User: What chemical problem does this site pose for an antibody?

Expert: The target is an MmcQ/YjbR family DNA-binding protein from an unclassified Mucilaginibacter. The site is mostly helical and mixes exposed hydrophobic side chains with acidic and basic ones. A binder has to cover the greasy patches without burying charges that have no partner.

User: Here is what we start from.

Target: MDTVRQIAFSFGDVEETDHFHLRALKANKKIFTTLWQQEQRIMVKLSPTDQSLFHPYDPTIFFPVPNKWGLQGCTFVDLTKVRKDMLRDVIFLAHERAFLKKEK

Starting antibody Fv: VH: EVQLVQSGAEVKKPGESLKISCKGSGYNFTALYMHWVRQAPGQRLEWMGSIRTRLGTPAYNQKFKDRFVFSLDTSVSTAYLQISSLKAEDTAVYYCARQHIGGKFYWGQGTTVTVSS VL: DIQMTQSPSSVSASVGDRVTITCSASQGIDKYLNWYQQKPGKAPKLLIYHADSLQSGVPSRFSGSGSGTDFTLTISSLQPEDFATYYCQYYHGPYTTFGGGTKLEIK

The predicted pose of the binder on its target:
Amino acid sequence: MDTVRQIAFSFGDVEETDHFHLRALKANKKIFTTLWQQEQRIMVKLSPTDQSLFHPYDPTIFFPVPNKWGLQGCTFVDLTKVRKDMLRDVIFLAHERAFLKKEK
Amino acid sequence: EVQLVQSGAEVKKPGESLKISCKGSGYNFTALYMHWVRQAPGQRLEWMGSIRTRLGTPAYNQKFKDRFVFSLDTSVSTAYLQISSLKAEDTAVYYCARQHIGGKFYWGQGTTVTVSS
Amino acid sequence: DIQMTQSPSSVSASVGDRVTITCSASQGIDKYLNWYQQKPGKAPKLLIYHADSLQSGVPSRFSGSGSGTDFTLTISSLQPEDFATYYCQYYHGPYTTFGGGTKLEIK
């Protein structure tokens, strides 16, 4: 989890907060990542377009949340398998999206 | 299949301007970055900078902060390099290179620019 | 600012030889390093990405290794079409930098 925080905070304007029973990372008043410490994974809020870049790469590493949030782009990332450069890319896209105006 | 197609060769005189285009297909154009790389005759690859393809935010190599401008037209999946006040030392091949997730880069064919009197 | 030092600057070799090219980073760069082949008049061709992953369509005689500061590109049995200039590339977010290149010439 420290690597996730280090990456996210390097992009600026990030705070850590509570989200139900989880810790979350927030930018521009929007949660863009939730930290699933026991499962050794994170959830990142992507667009469906950006999700489509990661999921086909390795569906055991990048997979949709199993509900309508997953259909809208919310994506789990397995921290035990993910390469650090891809982890940076996916967190970057989620962080950037928190500052975009409403999109698909 | 990712393809980047650059505009054709240019022969220019010192003091003129030019604009090189780089049109992409076969991928999500707005993912990550488009890079510009220069190679003078017989010399190494030289990174000029990049532009965030979703936002249009440039990051210039300090050497190229003047006279070189990166821009985009996302509606036609095209990145541009504009060079003003051309000098003889701008004679080079200019490449666009798309950065994809996982560290993969895809390259255009290059645009040869010759600046001579 | 990370500097990439590539060696040797040139190497002369025969078909069938094993050739090793090295790239050193001024500080640790994990595995954020690519290798390219470039022939005269052509764009660089990606051979190896993420230090040791072989790009699709690249012959298996090419391999990469290393992590941190020291990286190698190896051609296990040199072929006539392998005579070219080779570059390493470090990447980080919107930034990238290239090594100085290694010219591989036929003996």
């Amino acid at each position: 989890m420290d690597t996730v925080r280090q990456i996210a905070f390097s992009f600026g304007d990030v705070e850590e907060t509570d989200h139900f029973h989880l810790r979350a990372l927030k930018a521009n008043k929007k949660i863009f990542t939730t930290l699933w410490q026991q499962e050794q994974r994170i959830m990142v809020k992507l667009s469906p377009t950006d999700q489509s870049l990661f999921h086909p790469y390795d569906p055991t590493i990048f997979f949709p949340v199993p509900n309508k949030w997953g259909l809208q782009g919310c994506t789990f990332v397995d921290l035990t398998k993910v390469r650090k450069d891809m982890l940076r890319d996916v967190i970057f896209l989620a962080h950037e999206r928190a500052f975009l105006k409403k999109e698909k | 299949e990712v393809q980047l197609v650059q505009s054709g060769a240019e022969v220019k005189k010192p003091g003129e301007s030019l604009k090189i285009s780089c049109k992409g297909s076969g991928y999500n154009f707005t993912a990550l970055y488009m890079h510009w790389v220069r190679q003078a005759p017989g010399q190494r690859l030289e990174w000029m900078g990049s532009i965030r393809t979703r936002l249009g935010t440039p990051a210039y190599n300090q050497k190229f902060k003047d006279r070189f401008v990166f821009s985009l037209d996302t509606s036609v999946s095209t990145a541009y390099l504009q060079i003003s006040s051309l000098k003889a030392e701008d004679t080079a091949v200019y490449y666009c290179a798309r950065q994809h997730i996982g560290g993969k880069f895809y390259w255009g064919q290059g645009t040869t620019v010759t600046v001579s009197s | 600012d990370i500097q990439m030092t590539q060696s040797p600057s040139s190497v002369s070799a025969s078909v069938g030889d094993r050739v090793t090219i090295t790239c050193s980073a001024s500080q640790g760069i994990d595995k954020y390093l690519n290798w390219y082949q470039q022939k005269p008049g052509k764009a660089p061709k990606l051979l190896i990405y993420h230090a040791d992953s072989l790009q699709s369509g690249v012959p298996s005689r090419f391999s990469g290794s290393g992590s941190g500061t020291d990286f190698t590109l190896t051609i296990s049995s040199l072929q006539p079409e392998d005579f070219a200039t080779y570059y390493c590339q470090y990447y980080h977010g919107p930034y990238t930098t290239f090594g100085g290149g290694t010219k591989l010439e036929i003996k």

How does it sit on the target?

Expert: The structures and binding changes here all come from computer modelling, with nothing measured. Numbering is sequential along each chain; H: marks the heavy chain, L: the light, and target residues have no prefix.

H:L32, H:Y33 and H:R52 gather around F92, while H:I101 lies against L53, F54 and M86. H:R52 and H:R54 form salt bridges with E96, and H:R54 also reaches D50. The light chain meets R83 and D85. This design is the current lead until a mutant beats it.

User: What about G to K at position H:102 together with G to V at position H:103?

Expert: The mutant is far less likely to bind, by the model, and is dropped. In the current lead, the backbone of H:G102 in CDR-H3 hydrogen-bonds to R83 and D89, and H:G103 grazes D85. The mutant has no reliable placement on the target. Added side chains may crowd this close approach, but neither mutation can be blamed individually.

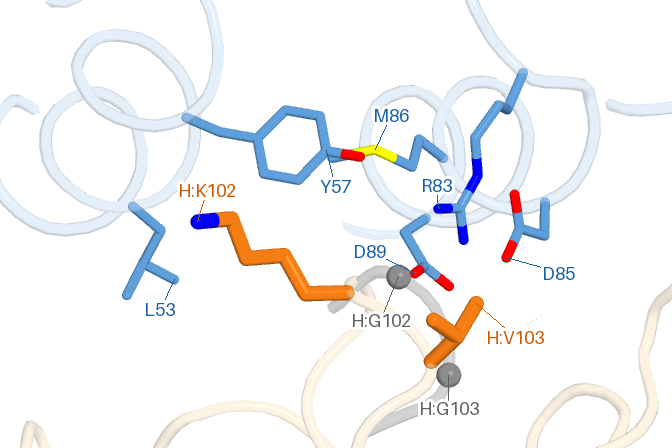
G to K at H:102 and G to V at H:103, overlaid on the earlier pose near R83, D85, M86 and D89, with old side chains gray, new ones orange and target residues blue. Throughout, dashed lines are the polar contacts of just the one model drawn; the text follows the consensus of the predictions, so the two can differ.

User: And R to N at position H:54, in CDR-H2?

Expert: That is predicted to be neutral, so the current lead stays. Arginine pairs with D50 and E96 and touches L100; asparagine hydrogen-bonds to D50 and touches T49. H:R52 gains a salt bridge to D50, which may compensate, although it, H:L32 and H:Y33 lose contact with F92.

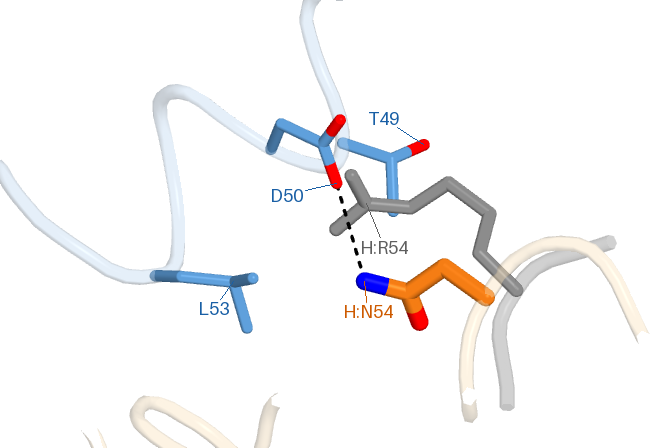
R to N at H:54 near T49, D50 and L53, with the old binder overlaid on the new pose.

User: Next door, what does L to I at position H:55 do?

Expert: It is expected to reduce affinity and is not kept. Isoleucine retains leucine's contact with E96 and adds L100. However, H:L32 and H:Y33 come away from F92, and H:G102 loses its hydrogen bond to D89. The different side-chain shape may disturb how the other loops sit, outweighing the local gain.

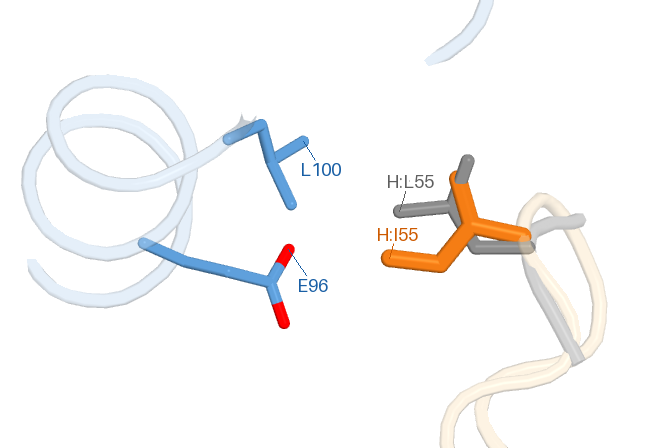
L to I at H:55 beside E96 and L100, with the old binder overlaid on the new pose.

User: How about R to K at position H:54?

Expert: Affinity is expected to stay about the same, and arginine remains. Lysine preserves the salt bridge with D50 but gives up E96 and L100. Taken with the asparagine mutant, this suggests that a polar partner for D50 is sufficient here.

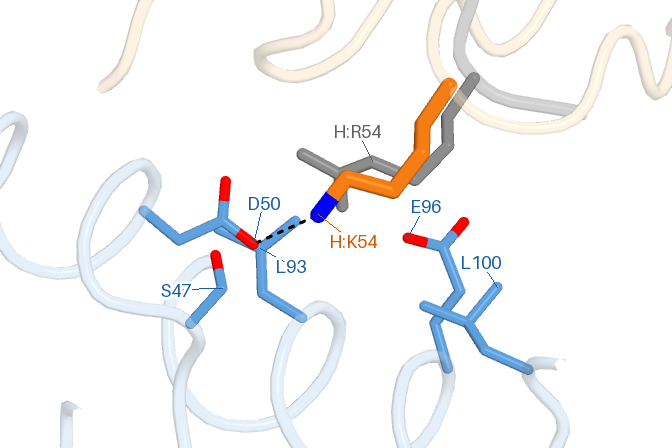
R to K at H:54, with D50, L93, E96 and L100 drawn.

User: What happens with L to P at position H:55?

Expert: The mutation is computed to be unfavorable, so leucine stays. Proline loses E96 and finds no lasting contact of its own. The antibody shifts: H:L32 moves toward F54 and D89, and it, H:Y33 and H:R52 leave F92. As with isoleucine, replacing this leucine seems to loosen the hold on that aromatic ring.

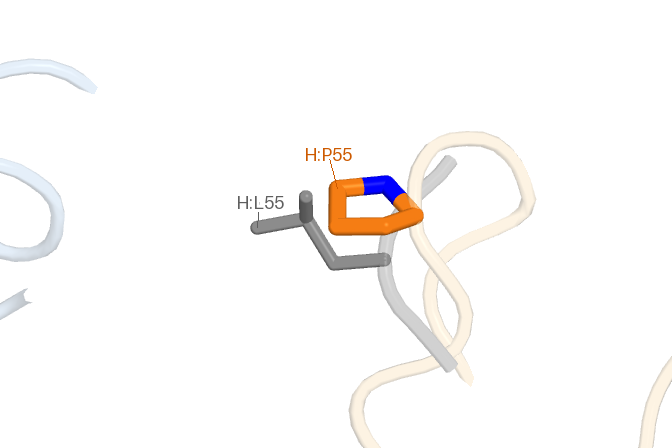
L to P at H:55, with the old binder overlaid on the new pose and no target residue near enough to draw.

User: And G to P at position H:103?

Expert: It is predicted to be strongly deleterious and is discarded. Glycine only brushes D85, yet with proline the model cannot settle on a complex. Since this mutation stands alone, the position itself matters. Glycine may allow a backbone shape or tight fit that keeps neighboring H:G102 against the target.

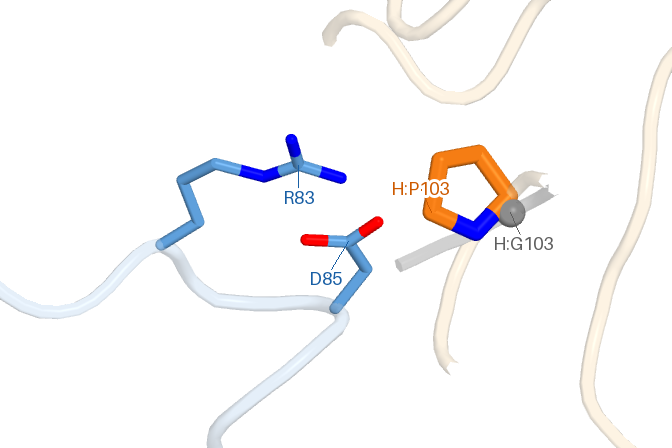
G to P at H:103, overlaid on the earlier pose near R83 and D85.

User: Suppose we combine L to I at position H:32 with G to L at position H:103?

Expert: A large drop in affinity is expected, and neither is kept. H:L32, in CDR-H1, normally rests on F92 and L93, and H:G103 lies near D85, but this mutant has no dependable pose. Losing the glycine could be enough to explain that, so the effect of isoleucine remains unknown.

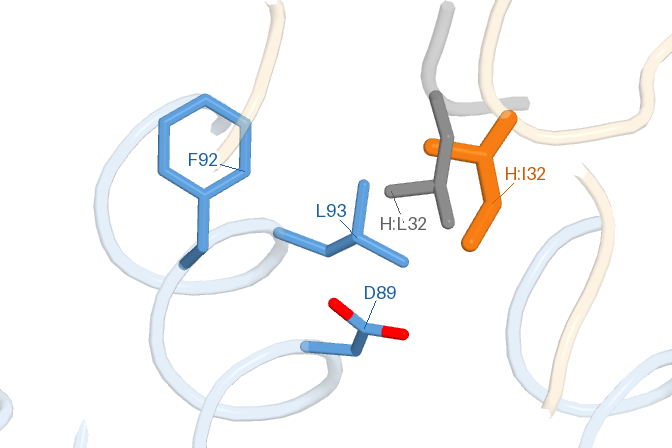
L to I at H:32, with D89, F92 and L93 drawn.

User: What about H to F at position H:100, in CDR-H3?

Expert: This mutant is more likely to bind, by the model, and becomes the current lead. Histidine only skims L53, and phenylalanine makes no consistent target contact, so the contacts don't explain the gain. The nonpolar ring might support the loop that presents H:I101 and H:G102.

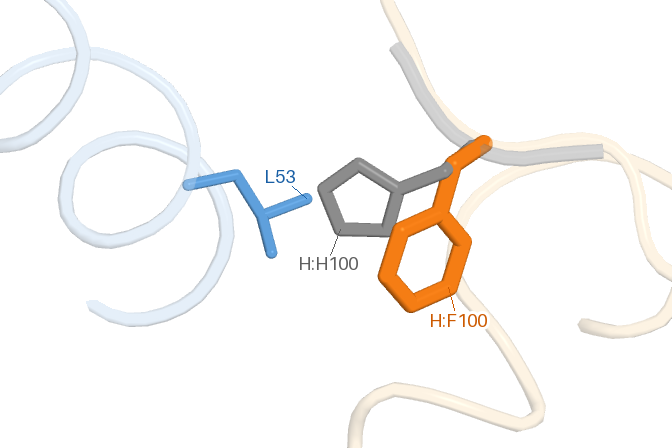
H to F at H:100, with L53 drawn.

User: Then F to G at position H:100?

Expert: That is computed to be highly unfavorable, and phenylalanine stays. Glycine comes just within reach of D89, while H:I101 loses its contact with that residue. Phenylalanine has no regular target contact to lose, so its bulk probably helps shape the loop, which glycine would leave more flexible.

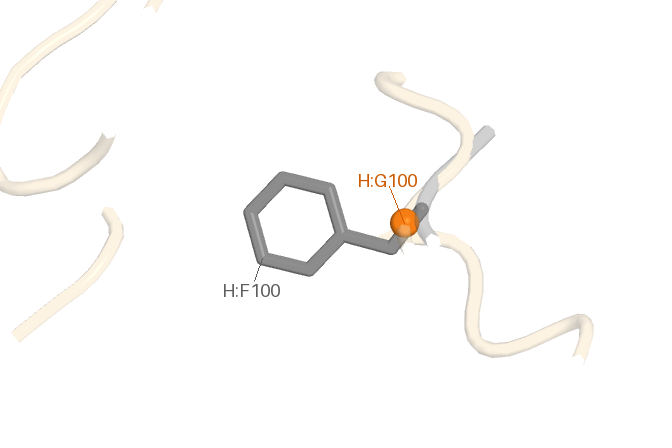
F to G at H:100, with no target residue near enough to draw.

User: How does N to L at position H:28 fare with G to W at position H:103?

Expert: The pair is predicted to be severely deleterious and is set aside. In the current lead, H:N28 in CDR-H1 lightly touches L53, and H:G103 skirts D85 and D89. No convincing complex emerges for the mutant. Tryptophan's bulk in place of glycine is the likelier cause, though the mutations are not separated.

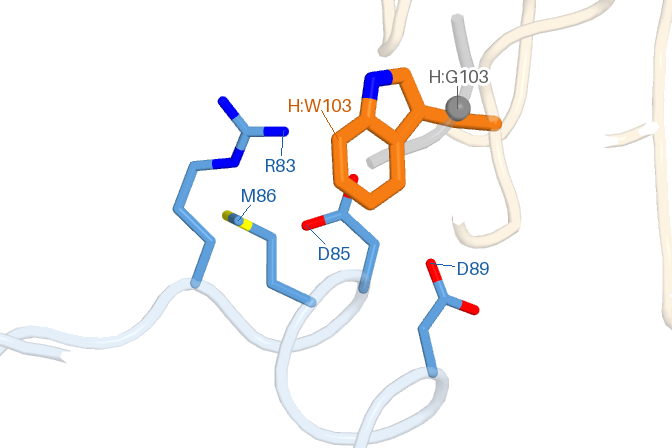
G to W at H:103, with R83, D85, M86 and D89 drawn.

User: What about K to Y at position H:104 plus Y to R at position L:32?

Expert: By the model, this mutant is much less likely to bind, so the current lead holds. Beforehand, H:K104 in CDR-H3 grazes Y57, and L:Y32 in CDR-L1 lies against D85. Arginine might seem a natural partner for D85, but basic K84 and R88 are nearby. With no trustworthy pose, either mutation could be responsible.

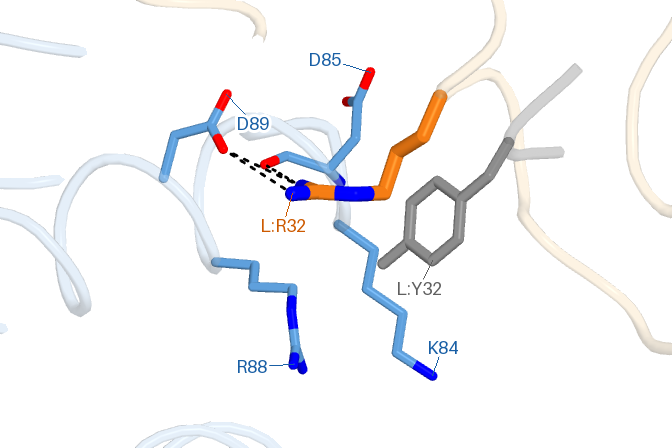
Y to R at L:32, with K84, D85, R88 and D89 drawn.

User: And Y to G at position L:32 by itself?

Expert: It is expected to enhance affinity, and the mutant becomes the current lead. The tyrosine's contact with D85 disappears, as does that of L:H50, while H:R54 gains packing against E96 and L100. Removing a bulky side chain beside this charged stretch may let the antibody settle better elsewhere.

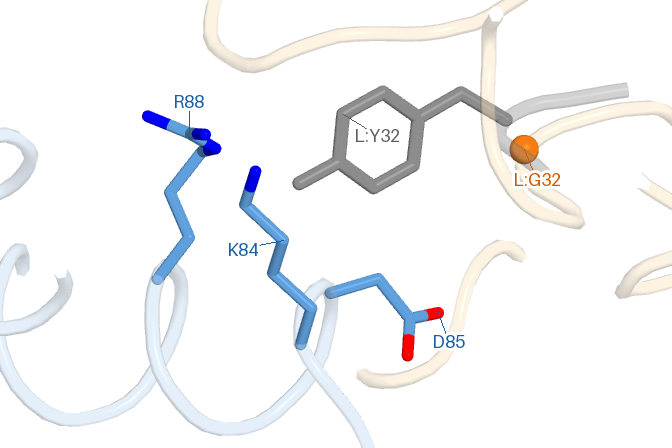
Y to G at L:32, with K84, D85 and R88 drawn.

User: What does G to L at position H:102 do?

Expert: The model finds it strongly unfavorable, and glycine is retained. Leucine makes hydrophobic contacts with Y57 and M86, but the backbone hydrogen bonds to R83 and D89 are gone. A side chain here apparently keeps the backbone from reaching those charged partners, and the new packing does not repay the loss.

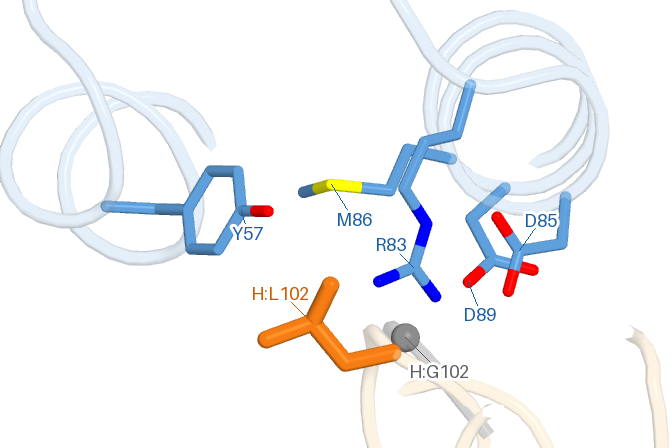
G to L at H:102, with Y57, R83, D85, M86 and D89 drawn.

User: How about N to T at position H:28?

Expert: The prediction is neutral, leaving the current lead unchanged. Although asparagine touches T49 and L53 in the starting design, it has no persistent contact by now, and neither does threonine. Exchanging small polar residues at the rim seems to matter little.

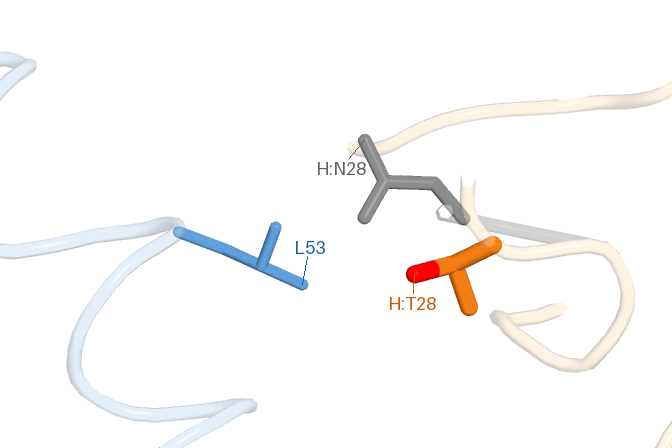
N to T at H:28, with L53 drawn.

User: What about R to P at position H:52 together with P to Y at position L:94?

Expert: The combination is predicted to be beneficial and becomes the current lead. At H:52, proline keeps the contact with F92 but gives up the salt bridge to E96, which H:R54 still pairs with. H:L32 also gains contact with D89. Neither residue at L:94, in CDR-L3, engages the target steadily. A compact nonpolar ring may suit F92, but the gain cannot be assigned to either mutation.

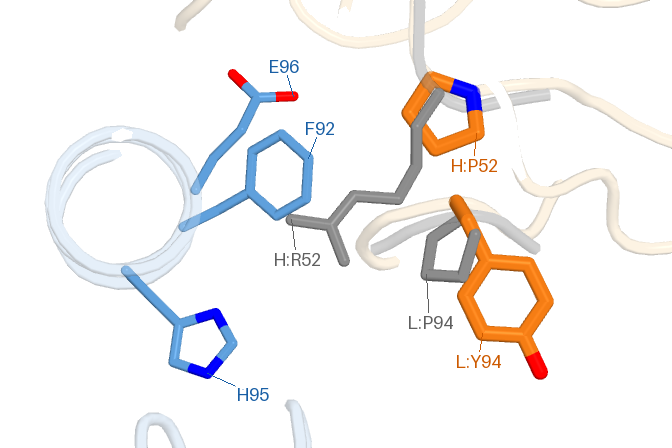
R to P at H:52 and P to Y at L:94, with F92, H95 and E96 drawn.

User: And G to T at position H:102?

Expert: Affinity is expected to fall sharply, so it is not adopted. Glycine's backbone bonds to R83 and D89, whereas the threonine mutant cannot be placed with confidence. Even a modest polar side chain is poorly tolerated, which with the leucine result points to limited space or a backbone shape that needs glycine.

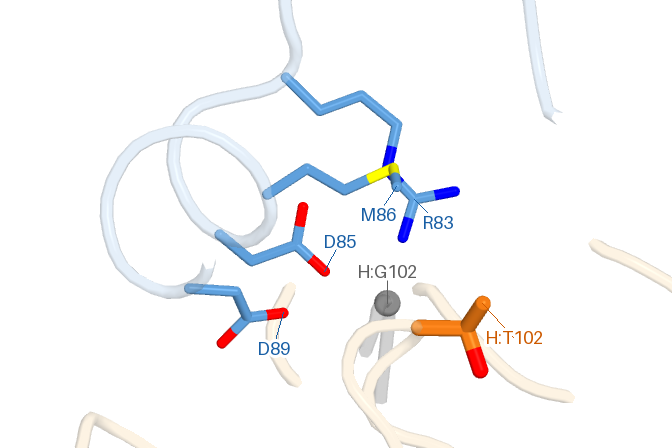
G to T at H:102, overlaid on the earlier pose near R83, D85, M86 and D89.

User: What of L to Y at position H:55 with Y to I at position L:91?

Expert: Together they are computed to be unfavorable, and both are dropped. H:L55 now lies across E96, F99 and L100; tyrosine keeps F99 and makes a backbone hydrogen bond with E96, but loses L100. In CDR-L3, L:Y91 rests on D85 and hydrogen-bonds to it, while isoleucine has no hydroxyl and loses touch. Either loss could account for the result.

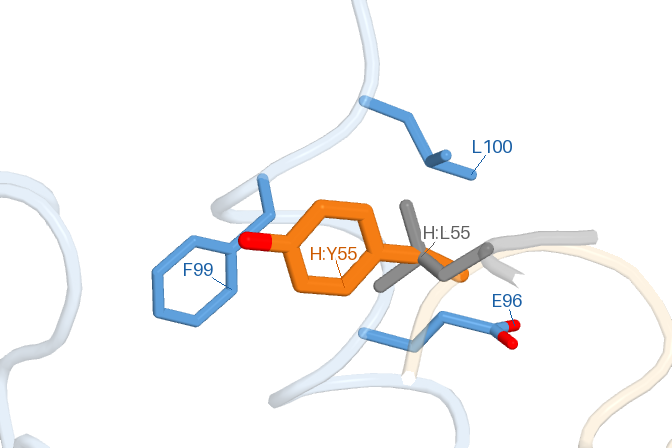
L to Y at H:55, with E96, F99 and L100 drawn.

User: And D to P at position L:30, in CDR-L1?

Expert: This mutant is far less likely to bind, by the model, and aspartate stays. It only just reaches K84, yet proline leaves no credible pose. So light a contact hardly explains the effect. Proline may distort the loop, or the negative charge may help near the lysine.

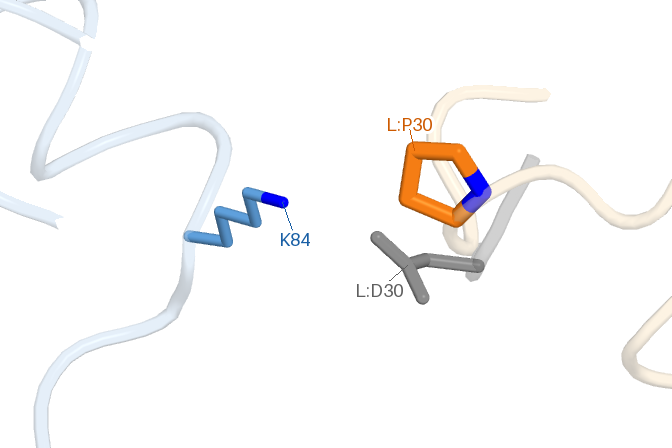
D to P at L:30, overlaid on the earlier pose near K84.

User: Which design comes out best overall?

Expert: The current lead, which is much more likely to bind than the starting design, by the model, and has a confidently predicted interface. It carries H to F at position H:100, Y to G at position L:32, R to P at position H:52 and P to Y at position L:94.

Final design: VH: EVQLVQSGAEVKKPGESLKISCKGSGYNFTALYMHWVRQAPGQRLEWMGSIPTRLGTPAYNQKFKDRFVFSLDTSVSTAYLQISSLKAEDTAVYYCARQFIGGKFYWGQGTTVTVSS VL: DIQMTQSPSSVSASVGDRVTITCSASQGIDKGLNWYQQKPGKAPKLLIYHADSLQSGVPSRFSGSGSGTDFTLTISSLQPEDFATYYCQYYHGYYTTFGGGTKLEIK

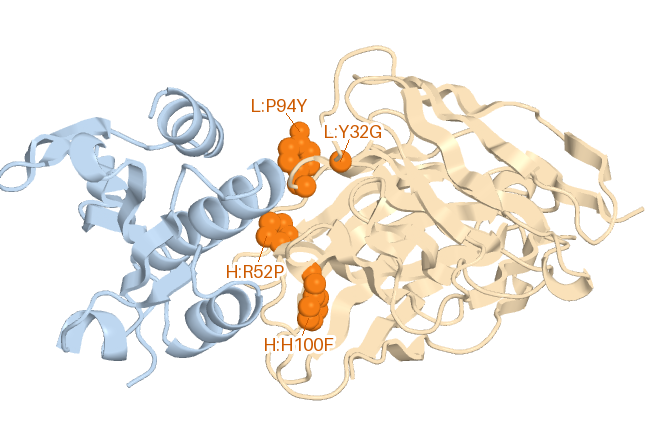
The whole final complex, with the target pale blue, the binder pale orange and side chains that differ from the start as orange spheres.

User: So what does this target want from a binder?

Expert: The predictions favor a close CDR-H3 fit: hydrophobic H:I101 against L53, F54 and M86, glycine at H:102 bonding through its backbone to R83 and D89, and glycine at H:103. Phenylalanine is preferred at H:100, probably as support.

They also favor covering F92 with H:L32, H:Y33 and H:P52, and keeping leucine at H:55 over E96, F99 and L100. At H:54, arginine, lysine or asparagine can serve as the polar partner for D50. On the light chain, L:H50, L:Y91 and L:H92 hydrogen-bond to R83, D85 and R88 respectively, though none is mutated alone. Glycine is preferred to tyrosine at L:32, and aspartate to proline at L:30.

The changes to avoid, by these predictions, are side chains at H:102 or H:103, glycine at H:100, and proline or isoleucine at H:55. A new local contact is a poor trade when it costs the backbone hydrogen bonds of H:G102.